Student: A tryptophan stands out on one of the strands at this site. What protein does it belong to?

Tutor: Fungal Sm protein F, a subunit of the Sm ring in spliceosomal particles. The binder is a nanobody. Every structure and binding effect we discuss is inferred by computation, not observed.

Student: Here is the target: MSFAPLNPRPMLQDLVSRTVLVRLKWGEVEYKGTLVSVDSYMNLQLSGTEEYIADKPTGSLGQVLIRCNNVLWVRGADEGKDADAAMTG

And the starting nanobody: QVQLVESGGGLVQAGGSLRLSCAASGRTSSIKDYAWFRQAPGKEREFVAAVDSSGGTDYADSVKGRFTISRDNAKNTVFLQMNSLKPEDTAVYYCAALADERDSGGYVIKFYWGQGTQVTVSS

How do they meet?

Tutor: We number each chain sequentially, without an antibody scheme. The binder's CDR3 lies along the target strand bearing that tryptophan, Trp73, with backbone hydrogen bonds from binder Ile109 and Phe111 to target Val74 and Leu72. Each round mutates the parent, meaning the best design so far.

Student: Binder Asp103, in CDR3, has no steady contact with the target. How does D103Q rate?

Tutor: Harmful, by prediction. The variant has no reliable docked position, and the contacts don't explain why.

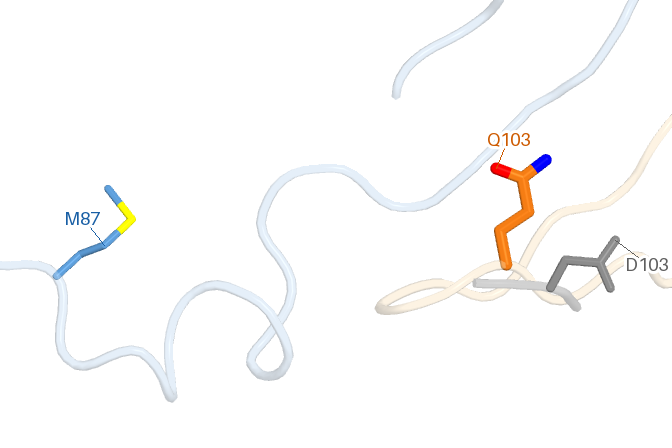
D103Q near target Met87, with the old side chain gray, the new one orange and target residues blue. The close-ups each come from a single predicted structure, whose polar contacts are dashed; some don't hold up in repeat predictions, and the text doesn't count them.

Student: Its neighbour Arg102 also lacks a stable contact. Does R102F do anything to binding?

Tutor: Not really, it is predicted to be neutral. Phenylalanine finds no partner either, so this position probably contributes little directly. Contacts shuffle elsewhere, and we keep the parent.

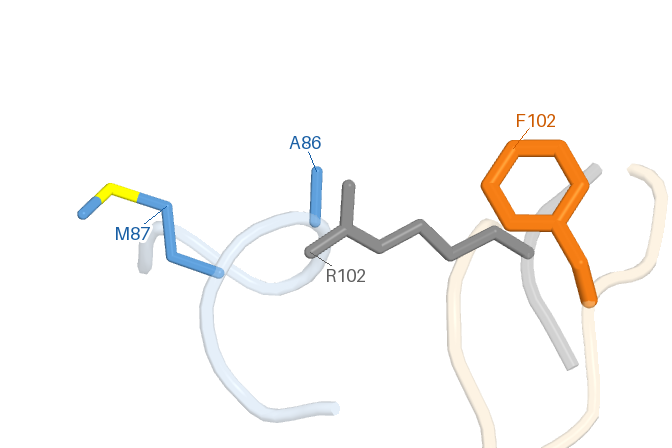
R102F with target Ala86 and Met87.

Student: Gly105 in CDR3 grazes target Arg75. Could G105R give a tighter hold?

Tutor: Yes, the modelled hold is tighter. The new arginine packs against Arg75 despite their like charges, while binder Phe111 and Trp113 gain contacts with target Leu72 and Asn69. Arginines can stack their flat ends, and such packing may outweigh the repulsion. G105R joins the parent.

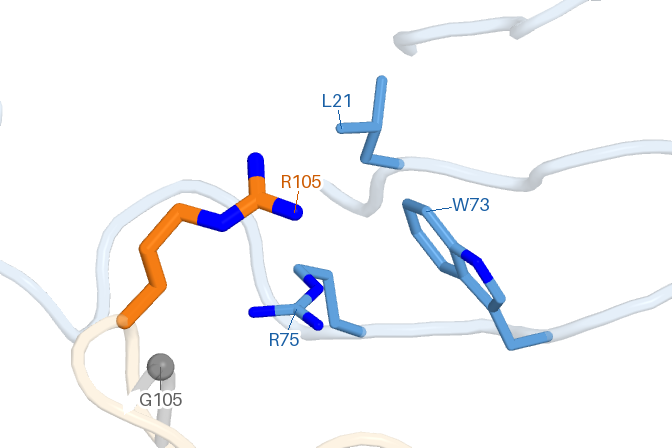
G105R with target Leu21, Trp73 and Arg75.

Student: Asp33 in CDR1 brushes target Arg9 and Met11. Should D33K keep, gain or lose binding?

Tutor: It is expected to gain. The binder shifts on the target, though the lysine makes no lasting contact, so the cause is unclear. D33K is carried forward.

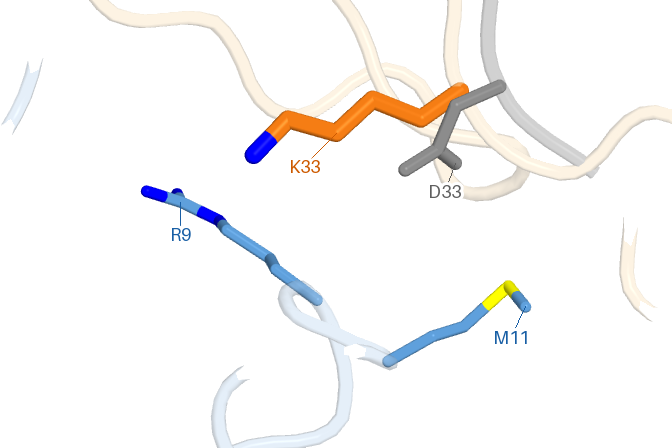
D33K with target Arg9 and Met11.

Student: Binder Arg105 now rests against target Arg75. How would you rate R105S?

Tutor: Very harmful, the prediction says, with no dependable binding arrangement left. Serine may be too short to replace the packing, although glycine managed to dock in the starting design.

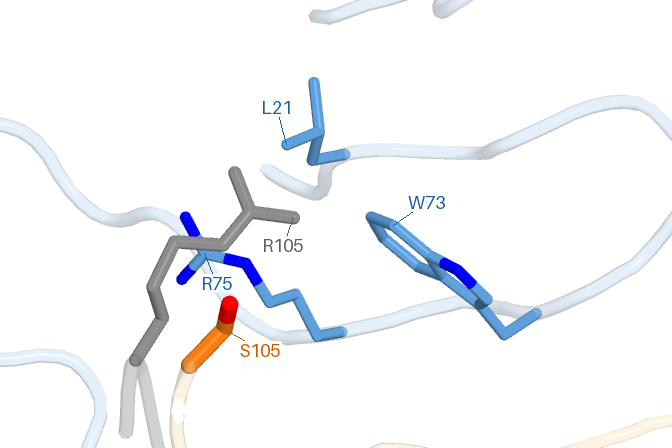
R105S with target Leu21, Trp73 and Arg75.

Student: Does pairing R105S with D100L affect binding? Asp100, also in CDR3, only skims target Met11.

Tutor: Yes, predicted binding weakens greatly, and docking is again uncertain. R105S does that alone, so we learn little about the leucine.

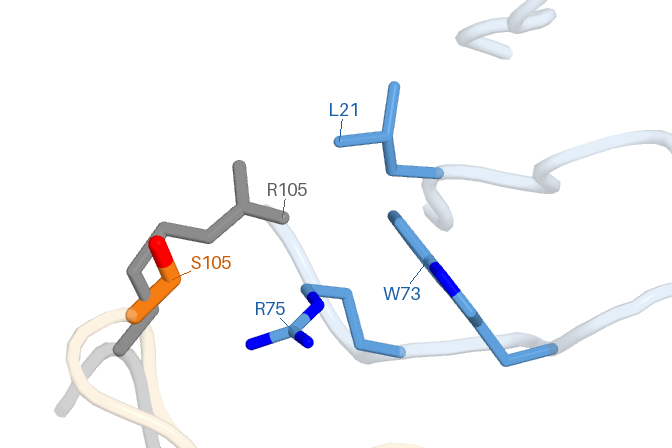
R105S from the double variant, laid onto the parent's pose, with target Leu21, Trp73 and Arg75.

Student: In the current parent, binder Asp103 forms a salt bridge with target Arg75. Could D103Q tighten the hold here?

Tutor: No, the computed hold is far looser, with no trustworthy pose. Neutral glutamine cannot form that salt bridge, which may explain the steeper loss this time. Since it also hurts without the bridge, the aspartate may have another role.

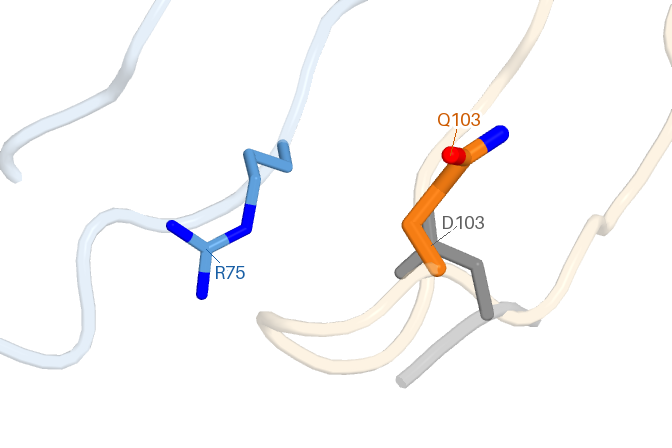
D103Q with target Arg75.

Student: Take R102L with F111V. Arg102 still has no partner, while Phe111 packs on target Val71 and Val74 and hydrogen-bonds to Leu72. Is binding kept, gained or lost?

Tutor: A large loss is predicted. Leu102 makes no steady contact. Val111 keeps the backbone bond and Val71 but no longer reaches Val74. A smaller side chain plausibly underfills this hydrophobic patch, though neither mutation is tested alone.

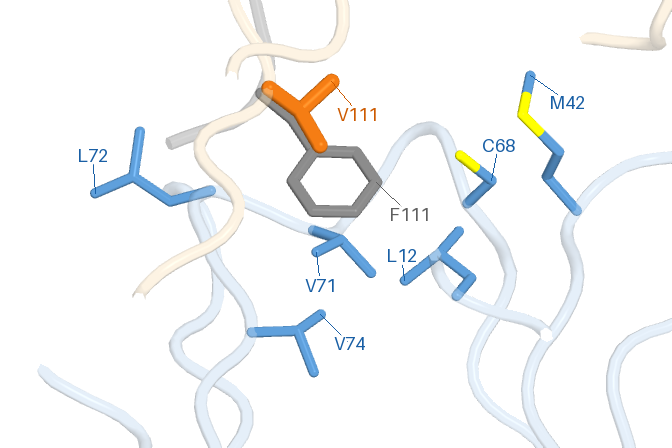
F111V with target Leu12, Met42, Cys68, Val71, Leu72 and Val74.

Student: Lys110 in CDR3 lies against target Trp73. What is your rating for K110Y?

Tutor: Harmful, most likely, going by the model. Tyrosine touches both Leu72 and Trp73, and binder Phe111 picks up target Met42. However, framework residues Phe37 and Trp113 lose target Cys68 and Asn69. The ring may fit locally at the cost of how the rest sits.

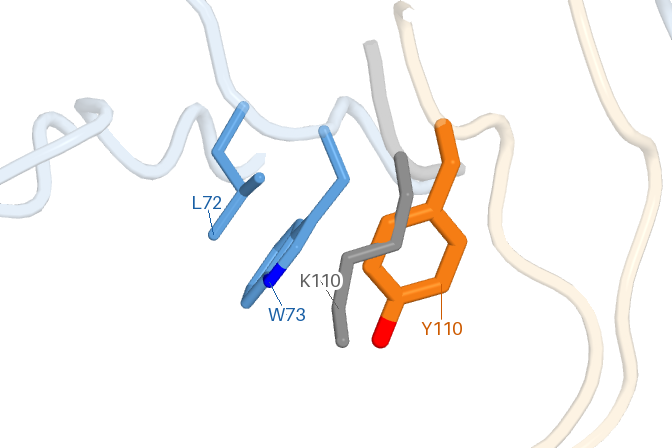
K110Y with target Leu72 and Trp73.

Student: Do D100N and F111R together change anything? Asp100 grazes target Met11, and Phe111 covers the two target valines.

Tutor: Yes, they are predicted to weaken binding sharply, leaving no clear pose. Putting a charge on a hydrophobic patch is a plausible cause, but I cannot separate it from D100N.

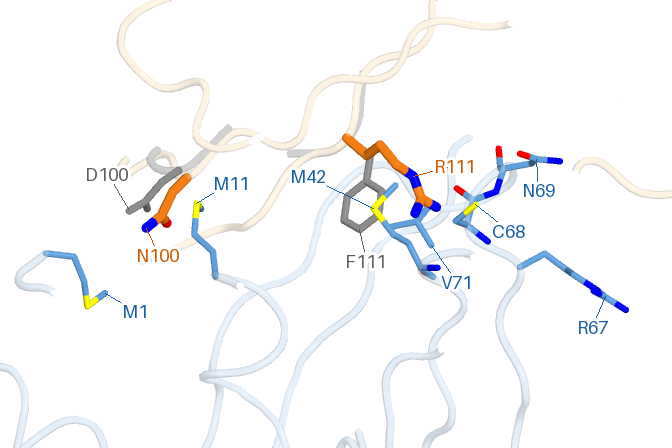
F111R and D100N laid onto the parent's pose, with target residues including Met11, Met42, Cys68 and Val71.

Student: Ala99 in CDR3 makes no steady target contact. Might A99E make the grip firmer?

Tutor: No, the expected grip is much looser, and the binder has no settled placement. Contacts offer no explanation, but a larger, charged residue might disturb the loop itself.

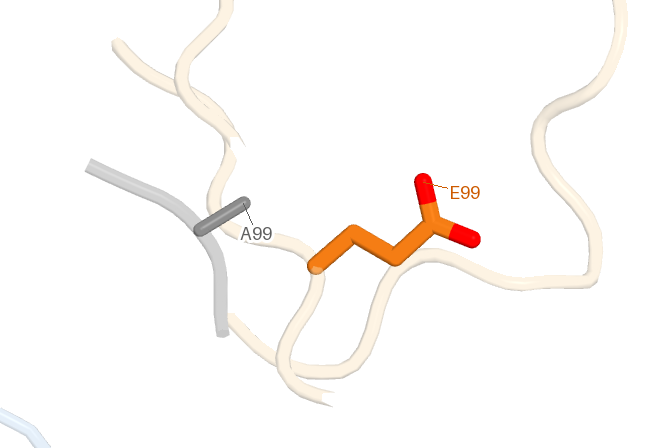
A99E, with no target residue close enough to be drawn.

Student: Gly106 in the same loop lightly touches target Arg75. What is expected of G106A: keep, gain or lose?

Tutor: Lose, and heavily, with no convincing docked model. Glycine allows backbone angles that other residues resist, so the loop may need it to turn here.

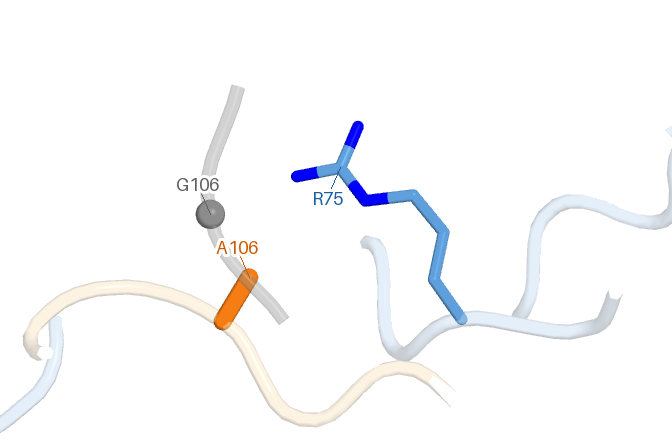
G106A with target Arg75.

Student: Rate G56A with I109L. Gly56 in CDR2 has no stable contact, while Ile109 packs on target Met11 and Leu12 and bonds to Val74.

Tutor: Strongly harmful, as modelled. Ala56 has no partner, and Leu109 keeps the backbone bond but loses both packing contacts. The pose shifts, and binder Lys32, Phe37 and Phe47 lose contacts too. Leucine branches farther from the backbone and may fit poorly, although G56A could share the blame.

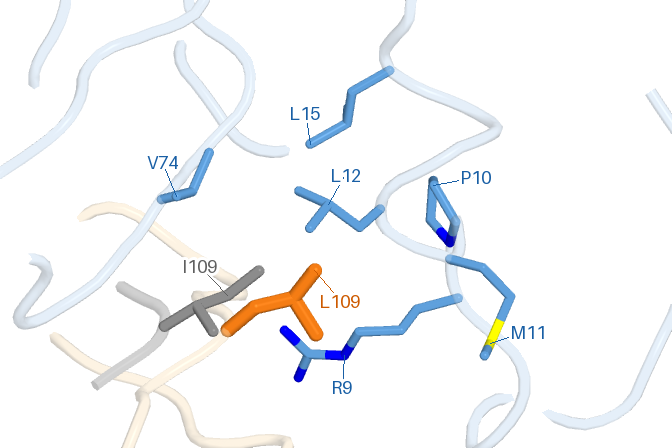
I109L with target residues including Met11, Leu12, Leu15 and Val74.

Student: Tyr107 in CDR3 just reaches target Arg75 and Gly76. Does Y107W matter?

Tutor: Not really, computed binding is about the same. Tryptophan packs on target Arg9 and Pro10 instead, so new contacts need not bring a gain. The parent stands.

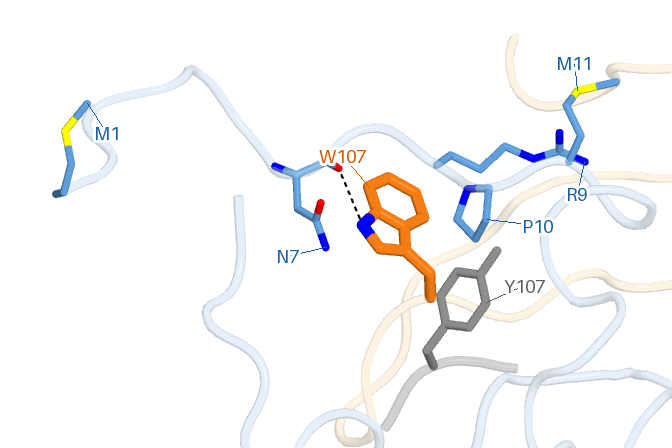
Y107W with target residues including Asn7, Arg9, Pro10 and Met11.

Student: Binder Arg105 packs beside the like charge of target Arg75. Could R105E hold more tightly?

Tutor: No, a looser hold is predicted, even though glutamate forms a salt bridge with Arg75. It fares better than serine and worse than arginine, which suggests that reach and packing count for more here than opposite charge.

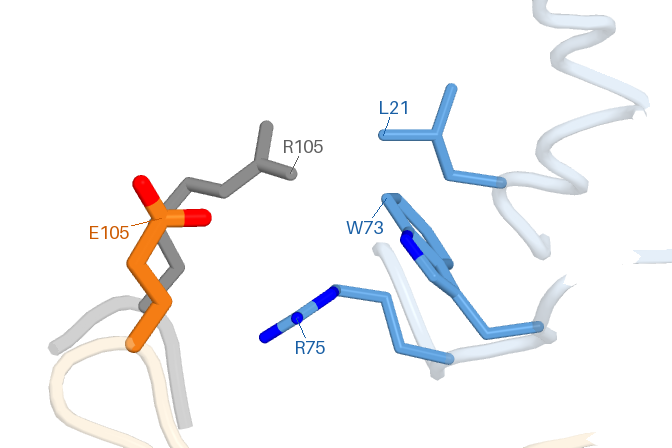
R105E with target Leu21, Trp73 and Arg75.

Student: Asp52 in CDR2 has no steady partner, and Gly106 skims target Arg75. Would D52S with G106L keep, gain or lose binding?

Tutor: The pair is expected to lose a great deal, and its docking is unreliable. That fits the need for glycine suggested by G106A, but the share due to D52S is unknown.

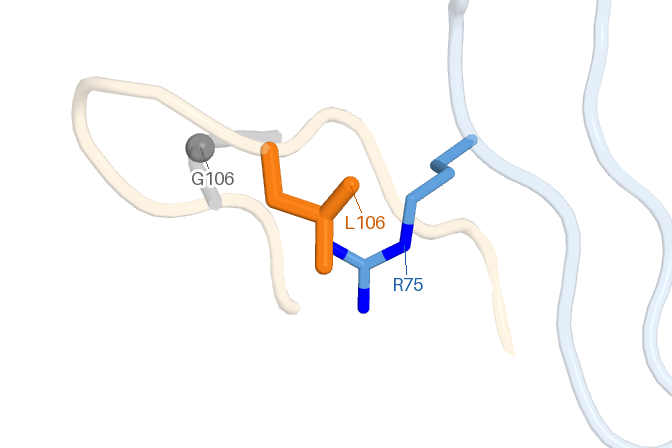
G106L laid onto the parent's pose, with target Arg75.

Student: How do S53W and I109V rate together? Ser53 in CDR2 has no lasting contact, and Ile109 sits on target Met11 and Leu12.

Tutor: Highly beneficial, by prediction. Trp53 packs on target Asn7, Pro8 and Pro10, while Val109 preserves isoleucine's packing and its backbone bond to Val74. Binder Asp100 gains a hydrogen bond to the backbone of target Met11, Tyr107 packs on that methionine, and Lys32 moves from it to Pro10. Aromatic rings sit well against prolines, which may help, but neither mutation can be credited alone. Both are carried forward.

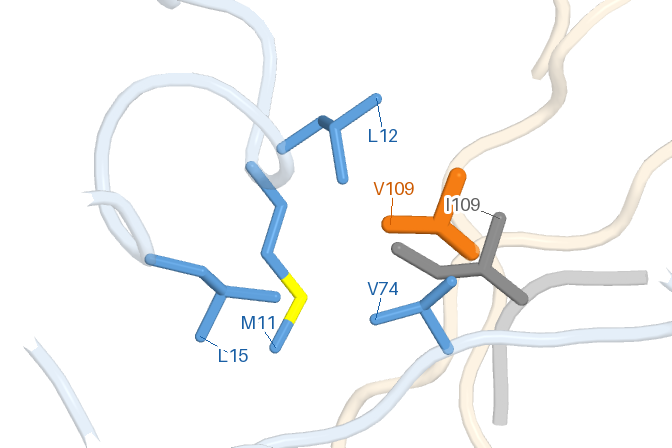
I109V with target Met11, Leu12, Leu15 and Val74.

Student: Which design comes out best overall?

Tutor: That one, carrying D33K, S53W, G105R and I109V. Its interface is modelled with confidence, and its predicted binding is far better than the starting design's.

Its sequence is: QVQLVESGGGLVQAGGSLRLSCAASGRTSSIKKYAWFRQAPGKEREFVAAVDWSGGTDYADSVKGRFTISRDNAKNTVFLQMNSLKPEDTAVYYCAALADERDSRGYVVKFYWGQGTQVTVSS

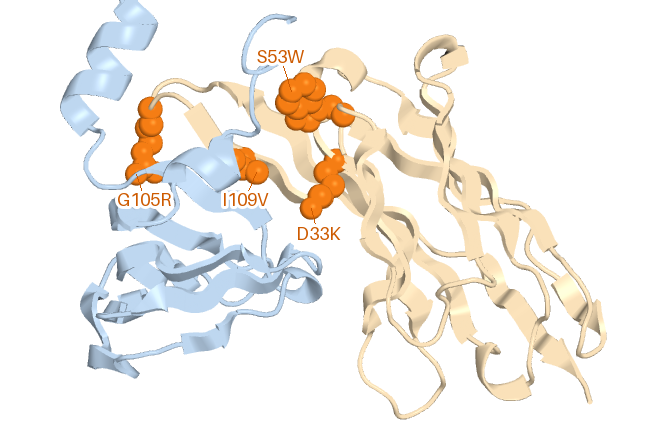
The final complex, with the target pale blue, the binder pale orange and the side chains that differ from the start as orange spheres.

Student: So what does this target want from a binder?

Tutor: The predictions favor a CDR3 that pairs its backbone with target Leu72 and Val74. Along that stretch they favor a beta-branched residue at binder position 109 against Met11 and Leu12, lysine over tyrosine at 110 beside Trp73, and phenylalanine at 111 over Val71 and Val74. Around target Arg75, they favor aspartate at 103 for the salt bridge, arginine at 105 for packing, and glycine at 106.

The best design also lays binder Trp53 over the target's proline-rich loop and keeps Lys33, which now touches target Met42. Its framework contributes too, though no round changes those positions: Phe37, Phe47 and Trp113 cover target Met42, Tyr41 and Cys68, while Glu44 pairs with Arg67.

Student: And what should a design avoid?

Tutor: The predictions disfavor removing the charge at binder position 103, putting serine or glutamate at 105, adding a side chain at 106, or placing glutamate at 99. With less certainty, because they appear only in paired mutations, they also disfavor leucine at 109 and a small or charged residue at 111.